Designing a minibinder for a MoaD/ThiS family protein

The target was a MoaD/ThiS family protein from Chloroflexota.

Target sequence: MKVSVEFYGQSRIISGTASIDLEIFEEPEISSNVLCRYLVEKLPALLDTVISCDTDMVLPSYMCNLNGYSFVGQNFKVSNGDTVLVIPSQSGG

Starting minibinder: SLEAQLITRKMIKVLKKAADALAEPMSIKTLKEIVKEAKGVLKEARRIINSFAEDEKEPVTKLKNTLESQVRNVERLIAELEAAQ

A model of the two together, with the target as the first chain:
């Protein structure tokens, strides 16, 4: 399957790229934890700056959005053709 | 809801334009067009966001705040470029 990940704000600077395309063979669907492991393998700078090594989850300082429509929290599934957007979380507090 | 999804998509579209503008050189004219478009989307978001259920309102509000911050960054870039003319 093919998945795209787009980085916004500080995560774009940390990763050194606006986006990355992943090709994951033999999988029709993966968990966000598996996606995060692939991301860290390809972009080691994300470890403990955007993705927690302890949980294999995107840090709570970021929001994850699927395909520009749905916010999905830090635990979600991705399927072939999905785009995951990593967006800084800014609250009023 | 469909309305929350649509405004989210609109905000993400202009957020991408703002992020790209901050990453690479663009003309002052193009930067001003991006700011104008983003402010239009933000005005729409402010009008409708309070009608959303709380589980939708929170992430959409956080996205709106992020977009507002990026628009201010583009405005600062415009001011710097005009001062350098």
């Amino acid at each position: 399957m093919k998945v795209s990940v787009e980085f916004y704000g500080q995560s774009r600077i940390i990763s050194g790229t606006a986006s990355i395309d992943l090709e994951i063979f033999e999988e029709p669907e993966i968990s966000s934890n598996v996606l995060c492991r692939y991301l860290v393998e390809k972009l080691p700078a994300l470890l403990d700056t955007v993705i927690s090594c302890d949980t294999d989850m995107v840090l709570p300082s970021y929001m994850c959005n699927l395909n520009g429509y749905s916010f999905v929290g830090q635990n979600f599934k991705v399927s072939n053709g999905d785009t995951v957007l990593v967006i800084p979380s800014q609250s009023g507090g | 809801s469909l309305e929350a999804q649509l405004i989210t998509r609109k905000m993400i579209k202009v957020l991408k334009k703002a992020a790209d503008a901050l990453a690479e050189p663009m003309s002052i004219k193009t930067l001003k067009e991006i700011v104008k478009e983003a402010k239009g989307v933000l005005k729409e978001a402010r009008r409708i966001i309070n009608s959303f259920a709380e589980d939708e309102k929170e992430p959409v509000t956080k996205l709106k705040n992020t977009l507002e911050s990026q628009v201010r960054n583009v405005e600062r870039l415009i001011a710097e470029l005009e001062a350098a003319q």

All structures and binding outcomes here are computed predictions, not measurements.

Carrying K16Y, the binder was predicted to attach to the target far less firmly than the starting design. K16, in the binder's first helix, had rested against target Y8. With tyrosine there, the model could not place the binder reliably, so there were no new contacts to explain the loss. The starting design remained the current lead.

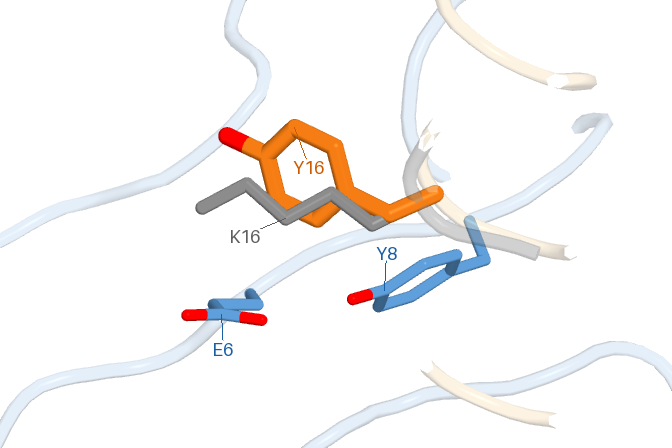
K16Y is shown with the old side chain in gray, the new one in orange, and target E6 and Y8 in blue. Throughout, dashed lines are the polar contacts of just the one model drawn; a bond that most other predictions lack is treated as absent in the text.

Next came A19F, also in helix 1, and predicted binding was diminished by it. Alanine had touched only target Y8, whereas phenylalanine also reached target G9 and P88. However, binder L15 lost target Y8, binder L63 lost target I87, and binder N65 lost its hydrogen bond to the backbone of target Q90. The ring probably made room for itself at the expense of the wider fit.

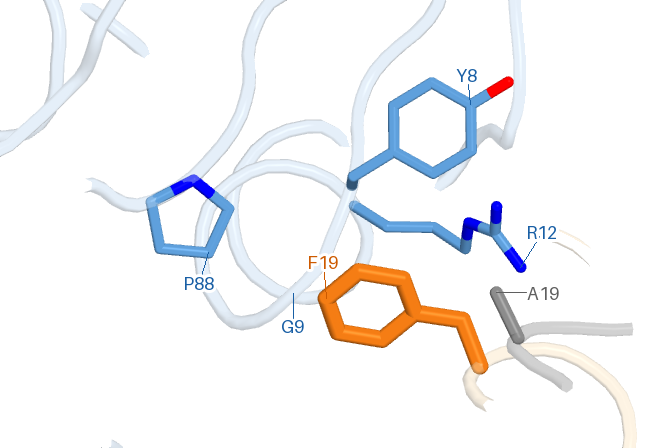
A19F is shown with target Y8, G9, R12 and P88.

With Q5R, K16E and A19L, all in helix 1, the modelled binder held the target less firmly. R5 lay against target Y69, which glutamine had only grazed. E16 kept target Y8 and added a salt bridge to target R12, while L19 reached the same residues as phenylalanine had. Binder L15 and L63 again lost target Y8 and I87, and binder I12 lost target N65. That resemblance suggested crowding at position 19, although these changes were not separated.

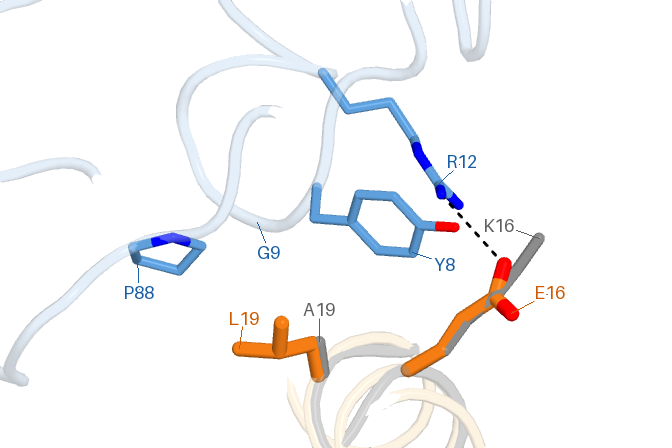
A19L and K16E are shown with target Y8, G9, R12 and P88, with the old binder laid onto the new pose.

In the D20L variant, predicted recognition of the target was poorer. D20, in helix 1, had formed a salt bridge with target R12. Leucine found no lasting partner, and binder I12 came away from target N65 and I87. A negative charge seemed useful opposite that arginine.

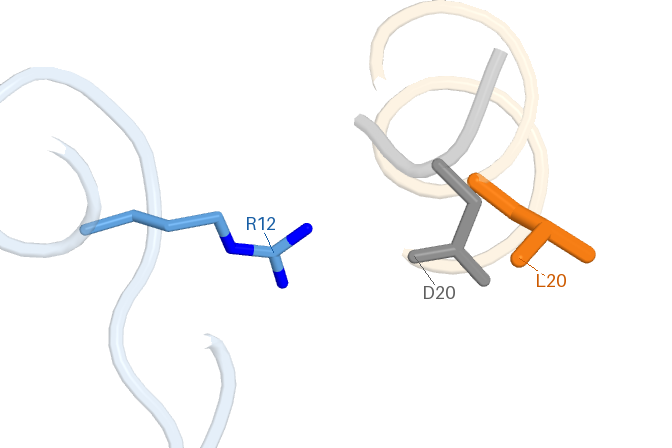
D20L is shown with target R12.

Next to the current lead, still the starting design, the A19I variant was predicted to bind far worse. Alanine had sat against target Y8, but isoleucine gave no dependable complex to inspect. Since isoleucine branches close to the backbone, it may have been especially hard to fit here.

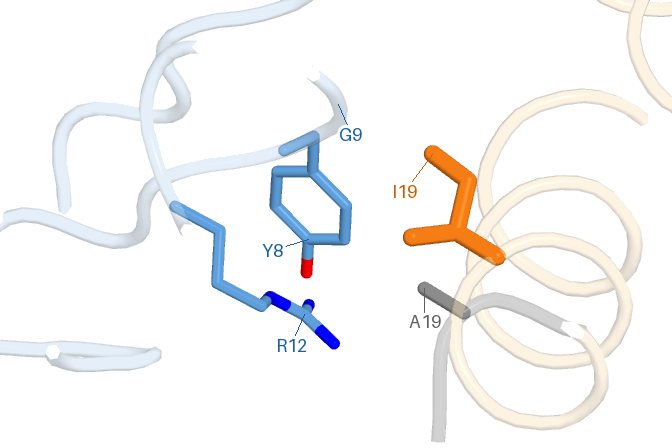
A19I is shown with target Y8, G9 and R12.

Carrying Q5E, the binder was expected to attach more firmly, and this became the current lead. Early in helix 1, glutamine had only brushed target Y69 and S70, whereas glutamate settled against Y69 and the binder shifted. Binder K16 now reached target L85, binder A19 reached target P88, and binder D20 hydrogen bonded to the backbone of target G9. In exchange, binder R9 lost its hydrogen bond to target Y69, and binder I12 and L15 lost target L85 and Y8, respectively. E5 formed no salt bridge, so the benefit may have come from the overall repositioning.

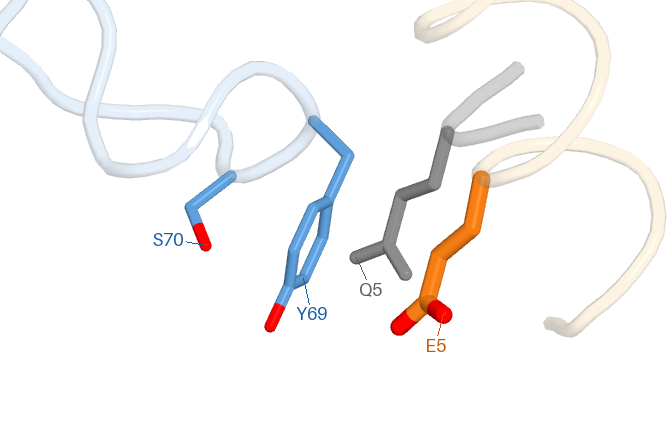
Q5E is shown with target Y69 and S70.

A19D was then examined on top of Q5E, and predicted binding was greatly enhanced. In place of alanine's contacts with target Y8 and P88, aspartate made a hydrogen bond to the backbone of target G9. The binder shifted again: its R9 regained the hydrogen bond to target Y69, and its I12 traded target N65 for Y8 and L85. Binder T8 and L15 left target Y69 and I87, respectively. A short carboxylate can accept a hydrogen bond from a loop's exposed backbone NH, which plausibly suited this spot better than hydrophobic bulk. The current lead now carried Q5E and A19D.

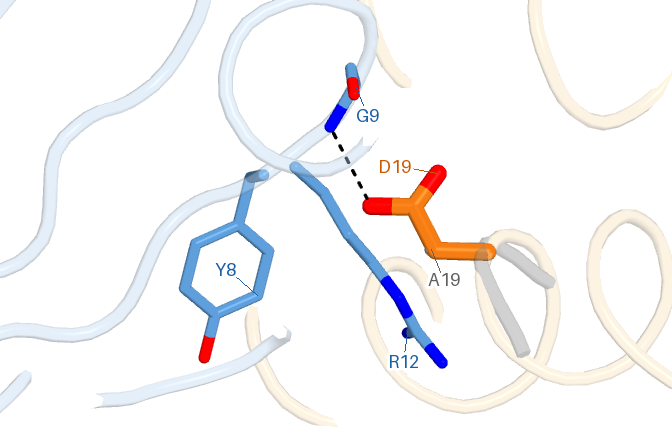
A19D is shown with target Y8, G9 and R12, with the old binder laid onto the new pose.

With I12R, P59L and Q70E, the binder was predicted to hold the target far less firmly. Binder I12 had nestled among target Y8, G68, L85 and I87. In binder helix 3, P59 had leaned on target F71 and Q70 had scarcely reached target G9. No trustworthy arrangement emerged for the variant. Putting a charge into the largely nonpolar patch was a reasonable suspect, but the other changes could have contributed.

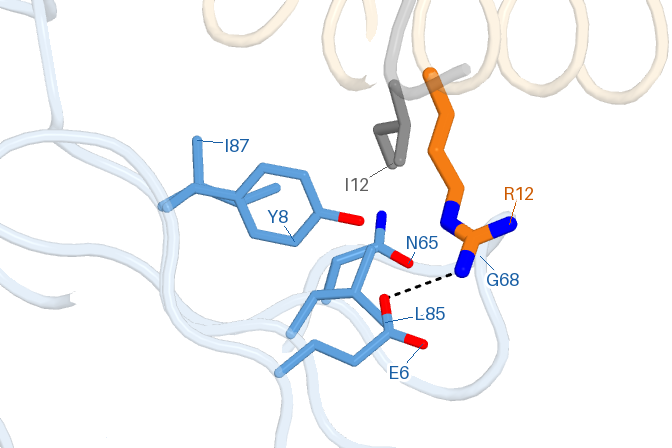
I12R is shown with target E6, Y8, N65, G68, L85 and I87.

In the variant combining E5D, R9K and L63Y, computed recognition was much poorer. D5 and K9 preserved their predecessors' contacts with target Y69. In helix 3, Y63 kept leucine's contacts with target F71 and I87 and added target M63 and N65, hydrogen bonding to the latter. Binder I12 lost target Y8, but the contacts did not readily explain so large a drop.

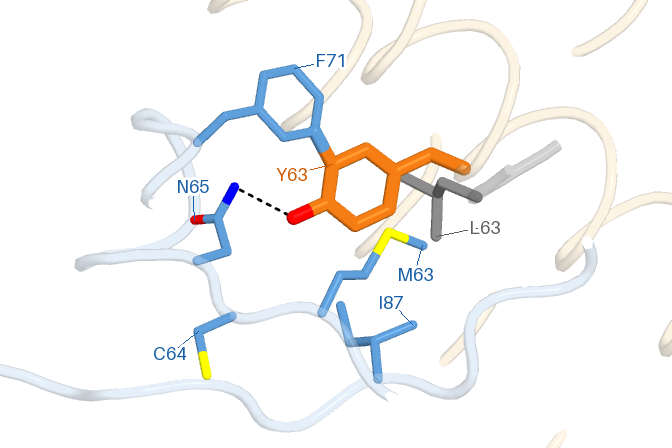
L63Y is shown with target M63, C64, N65, F71 and I87.

Next to the current lead, the E80R variant was predicted to bind about equally well. Neither side chain at this helix 3 position engaged the target consistently, which probably explained why reversing the charge mattered so little. The change was not kept.

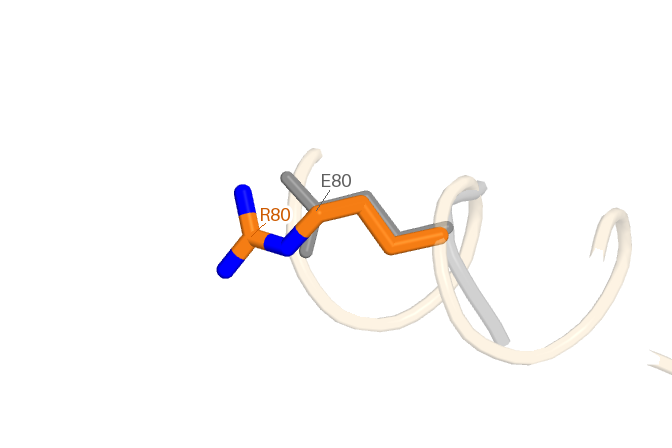
E80R is shown with no target residue near enough to be drawn.

Carrying E5W, D19W and T66I, the binder was expected to attach far less firmly. E5 had contacted target Y69, while D19 and helix 3's T66 had hydrogen bonded to the target backbone at G9 and P88, respectively. The new complex was too uncertain to read. Tryptophan at 19 fitted the earlier trouble with large side chains there, though the loss could not be assigned to any one change.

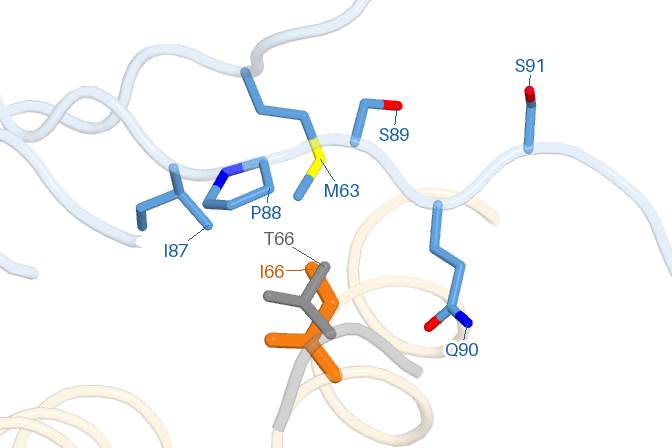
T66I is shown with target M63, I87, P88, S89, Q90 and S91.

I12E was examined alone, and it diminished predicted binding. Glutamate kept isoleucine's contacts with target G68, L85 and I87 and added a hydrogen bond to target N65, but both it and binder K16 lost target Y8. The new bond probably did not repay the cost of partly burying a charge among hydrophobic side chains.

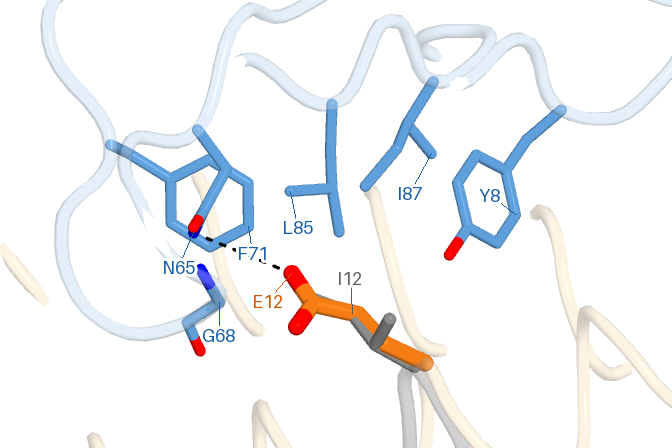
I12E is shown with target Y8, N65, G68, F71, L85 and I87.

With I12N, the modelled binder held the target much less firmly. Asparagine hydrogen bonded to the backbone of target G68 and still touched target L85, but it gave up target Y8 and I87. Being both polar and shorter than glutamate, it apparently covered even less of the patch. Isoleucine stayed.

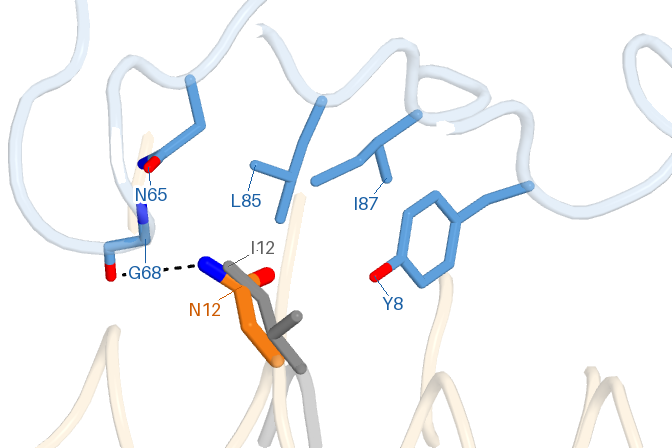
I12N is shown with target Y8, N65, G68, L85 and I87.

In the R9K variant, predicted recognition was essentially intact. Like arginine at this helix 1 position, lysine lay along target Y69 and hydrogen bonded to it. This suggested that the earlier loss with E5D, R9K and L63Y arose from the other changes or from the combination. The current lead was unchanged.

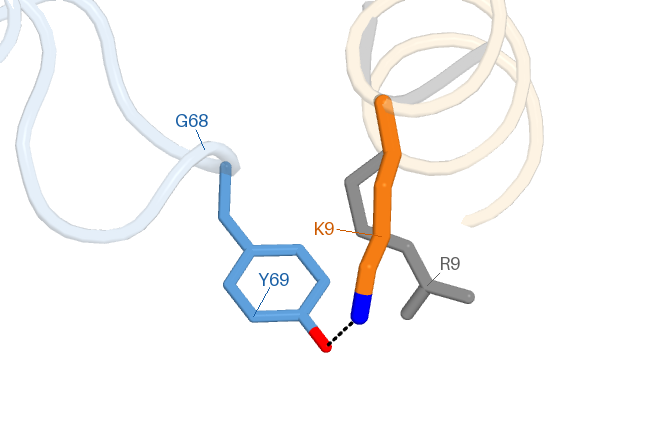
R9K is shown with target G68 and Y69.

Next to the current lead, the variant with R9P, V60I and T66H was predicted to bind better. P9 stayed against target Y69 without the hydrogen bond, and binder T8 gained contact with that tyrosine as binder E5 lost it. In helix 3, I60 rested on target F71, which the shorter valine had hardly reached. H66 kept contact with target P88 but lacked threonine's backbone hydrogen bond. Better nonpolar packing may have outweighed the lost bonds, though no change could be credited individually. All three joined the current lead.

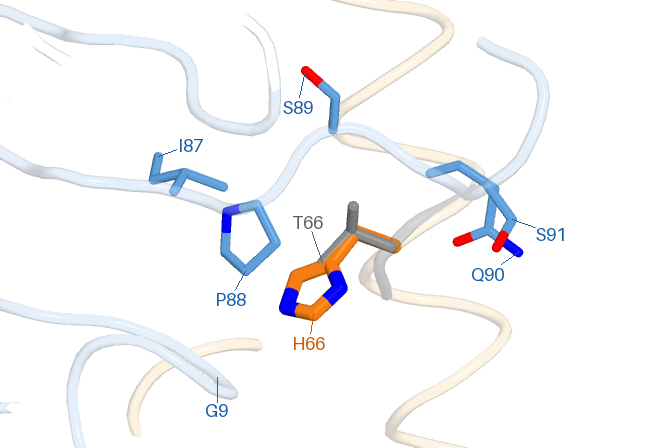
T66H is shown with target G9, I87, P88, S89, Q90 and S91.

H66F was examined next, and predicted binding was largely unaffected. Histidine had lain against target P88, and phenylalanine extended to target G9 and I87 as well. Either ring seemed adequate beside the proline, with no evident benefit from the extra contacts. H66 was retained.

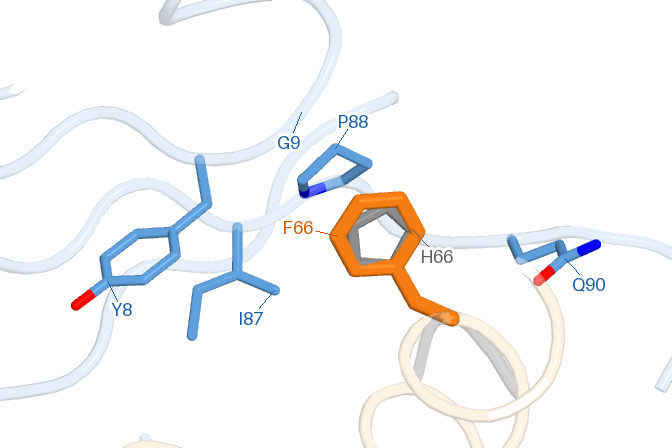
H66F is shown with target Y8, G9, I87, P88 and Q90.

With T8V, L15M and L63F, the binder was predicted to hold the target far less firmly. In helix 1, V8 kept target F71 but lost target Y69, and M15 stayed on target Y8. F63 touched target F71 and I87, as leucine had. Binder I12 lost target I87, while binder K62 reached target Q90 and binder N65 hydrogen bonded to its backbone. As with L63Y, a ring at 63 coincided with poorer packing by binder I12, hinting at crowding, but neither aromatic change was tested alone.

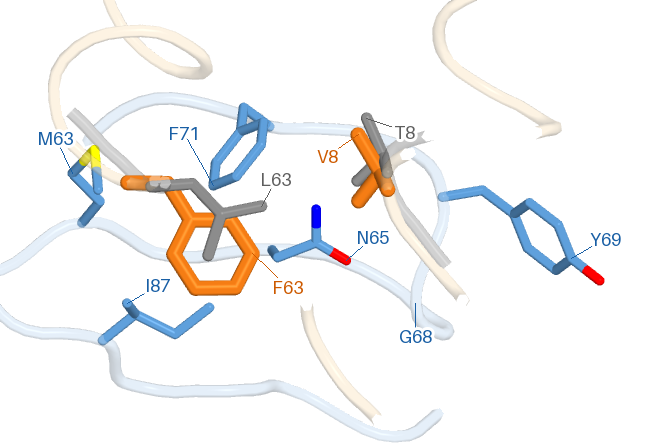
T8V and L63F are shown with target M63, N65, G68, Y69, F71 and I87.

The best design overall carried Q5E, R9P, A19D, V60I and T66H. It was predicted to bind far better than the starting design, with a confidently modelled interface.

Final sequence: SLEAELITPKMIKVLKKADDALAEPMSIKTLKEIVKEAKGVLKEARRIINSFAEDEKEPITKLKNHLESQVRNVERLIAELEAAQ

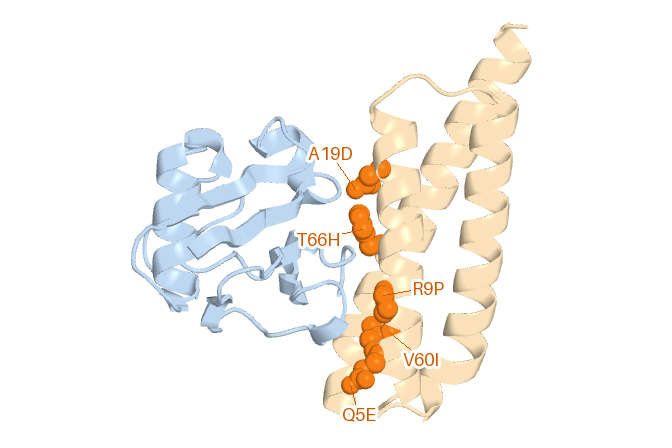
The final complex is shown with the target in pale blue, the binder in pale orange, and side chains that differ from the start as orange spheres.

For this target, the predictions favored a hydrophobic center with charged contacts beside it. Binder position 12 did best as isoleucine, covering target G68, L85 and I87. Binder T8, P59, I60 and L63 gathered around target F71, with L63 also on target I87. Binder T8 and P9 met target Y69, and binder L15 and K16 met target Y8. Binder K62 lay against target M63 and S89, and either histidine or phenylalanine at binder position 66 suited target P88.

Among the polar positions, the predictions most clearly favored aspartate at binder 19, hydrogen bonded to the backbone of target G9, and supported keeping binder D20 opposite target R12. Binder K16 ended in a salt bridge with target E6, and glutamate at binder 5 helped when introduced, although it finished outside the interface. The predictions argued against large hydrophobic side chains at binder 19, polar or charged ones at 12, tyrosine at 16, leucine at 20 and, less certainly, aromatic rings at 63. Extra contacts at one position were a poor guide unless the rest of the interface also fitted.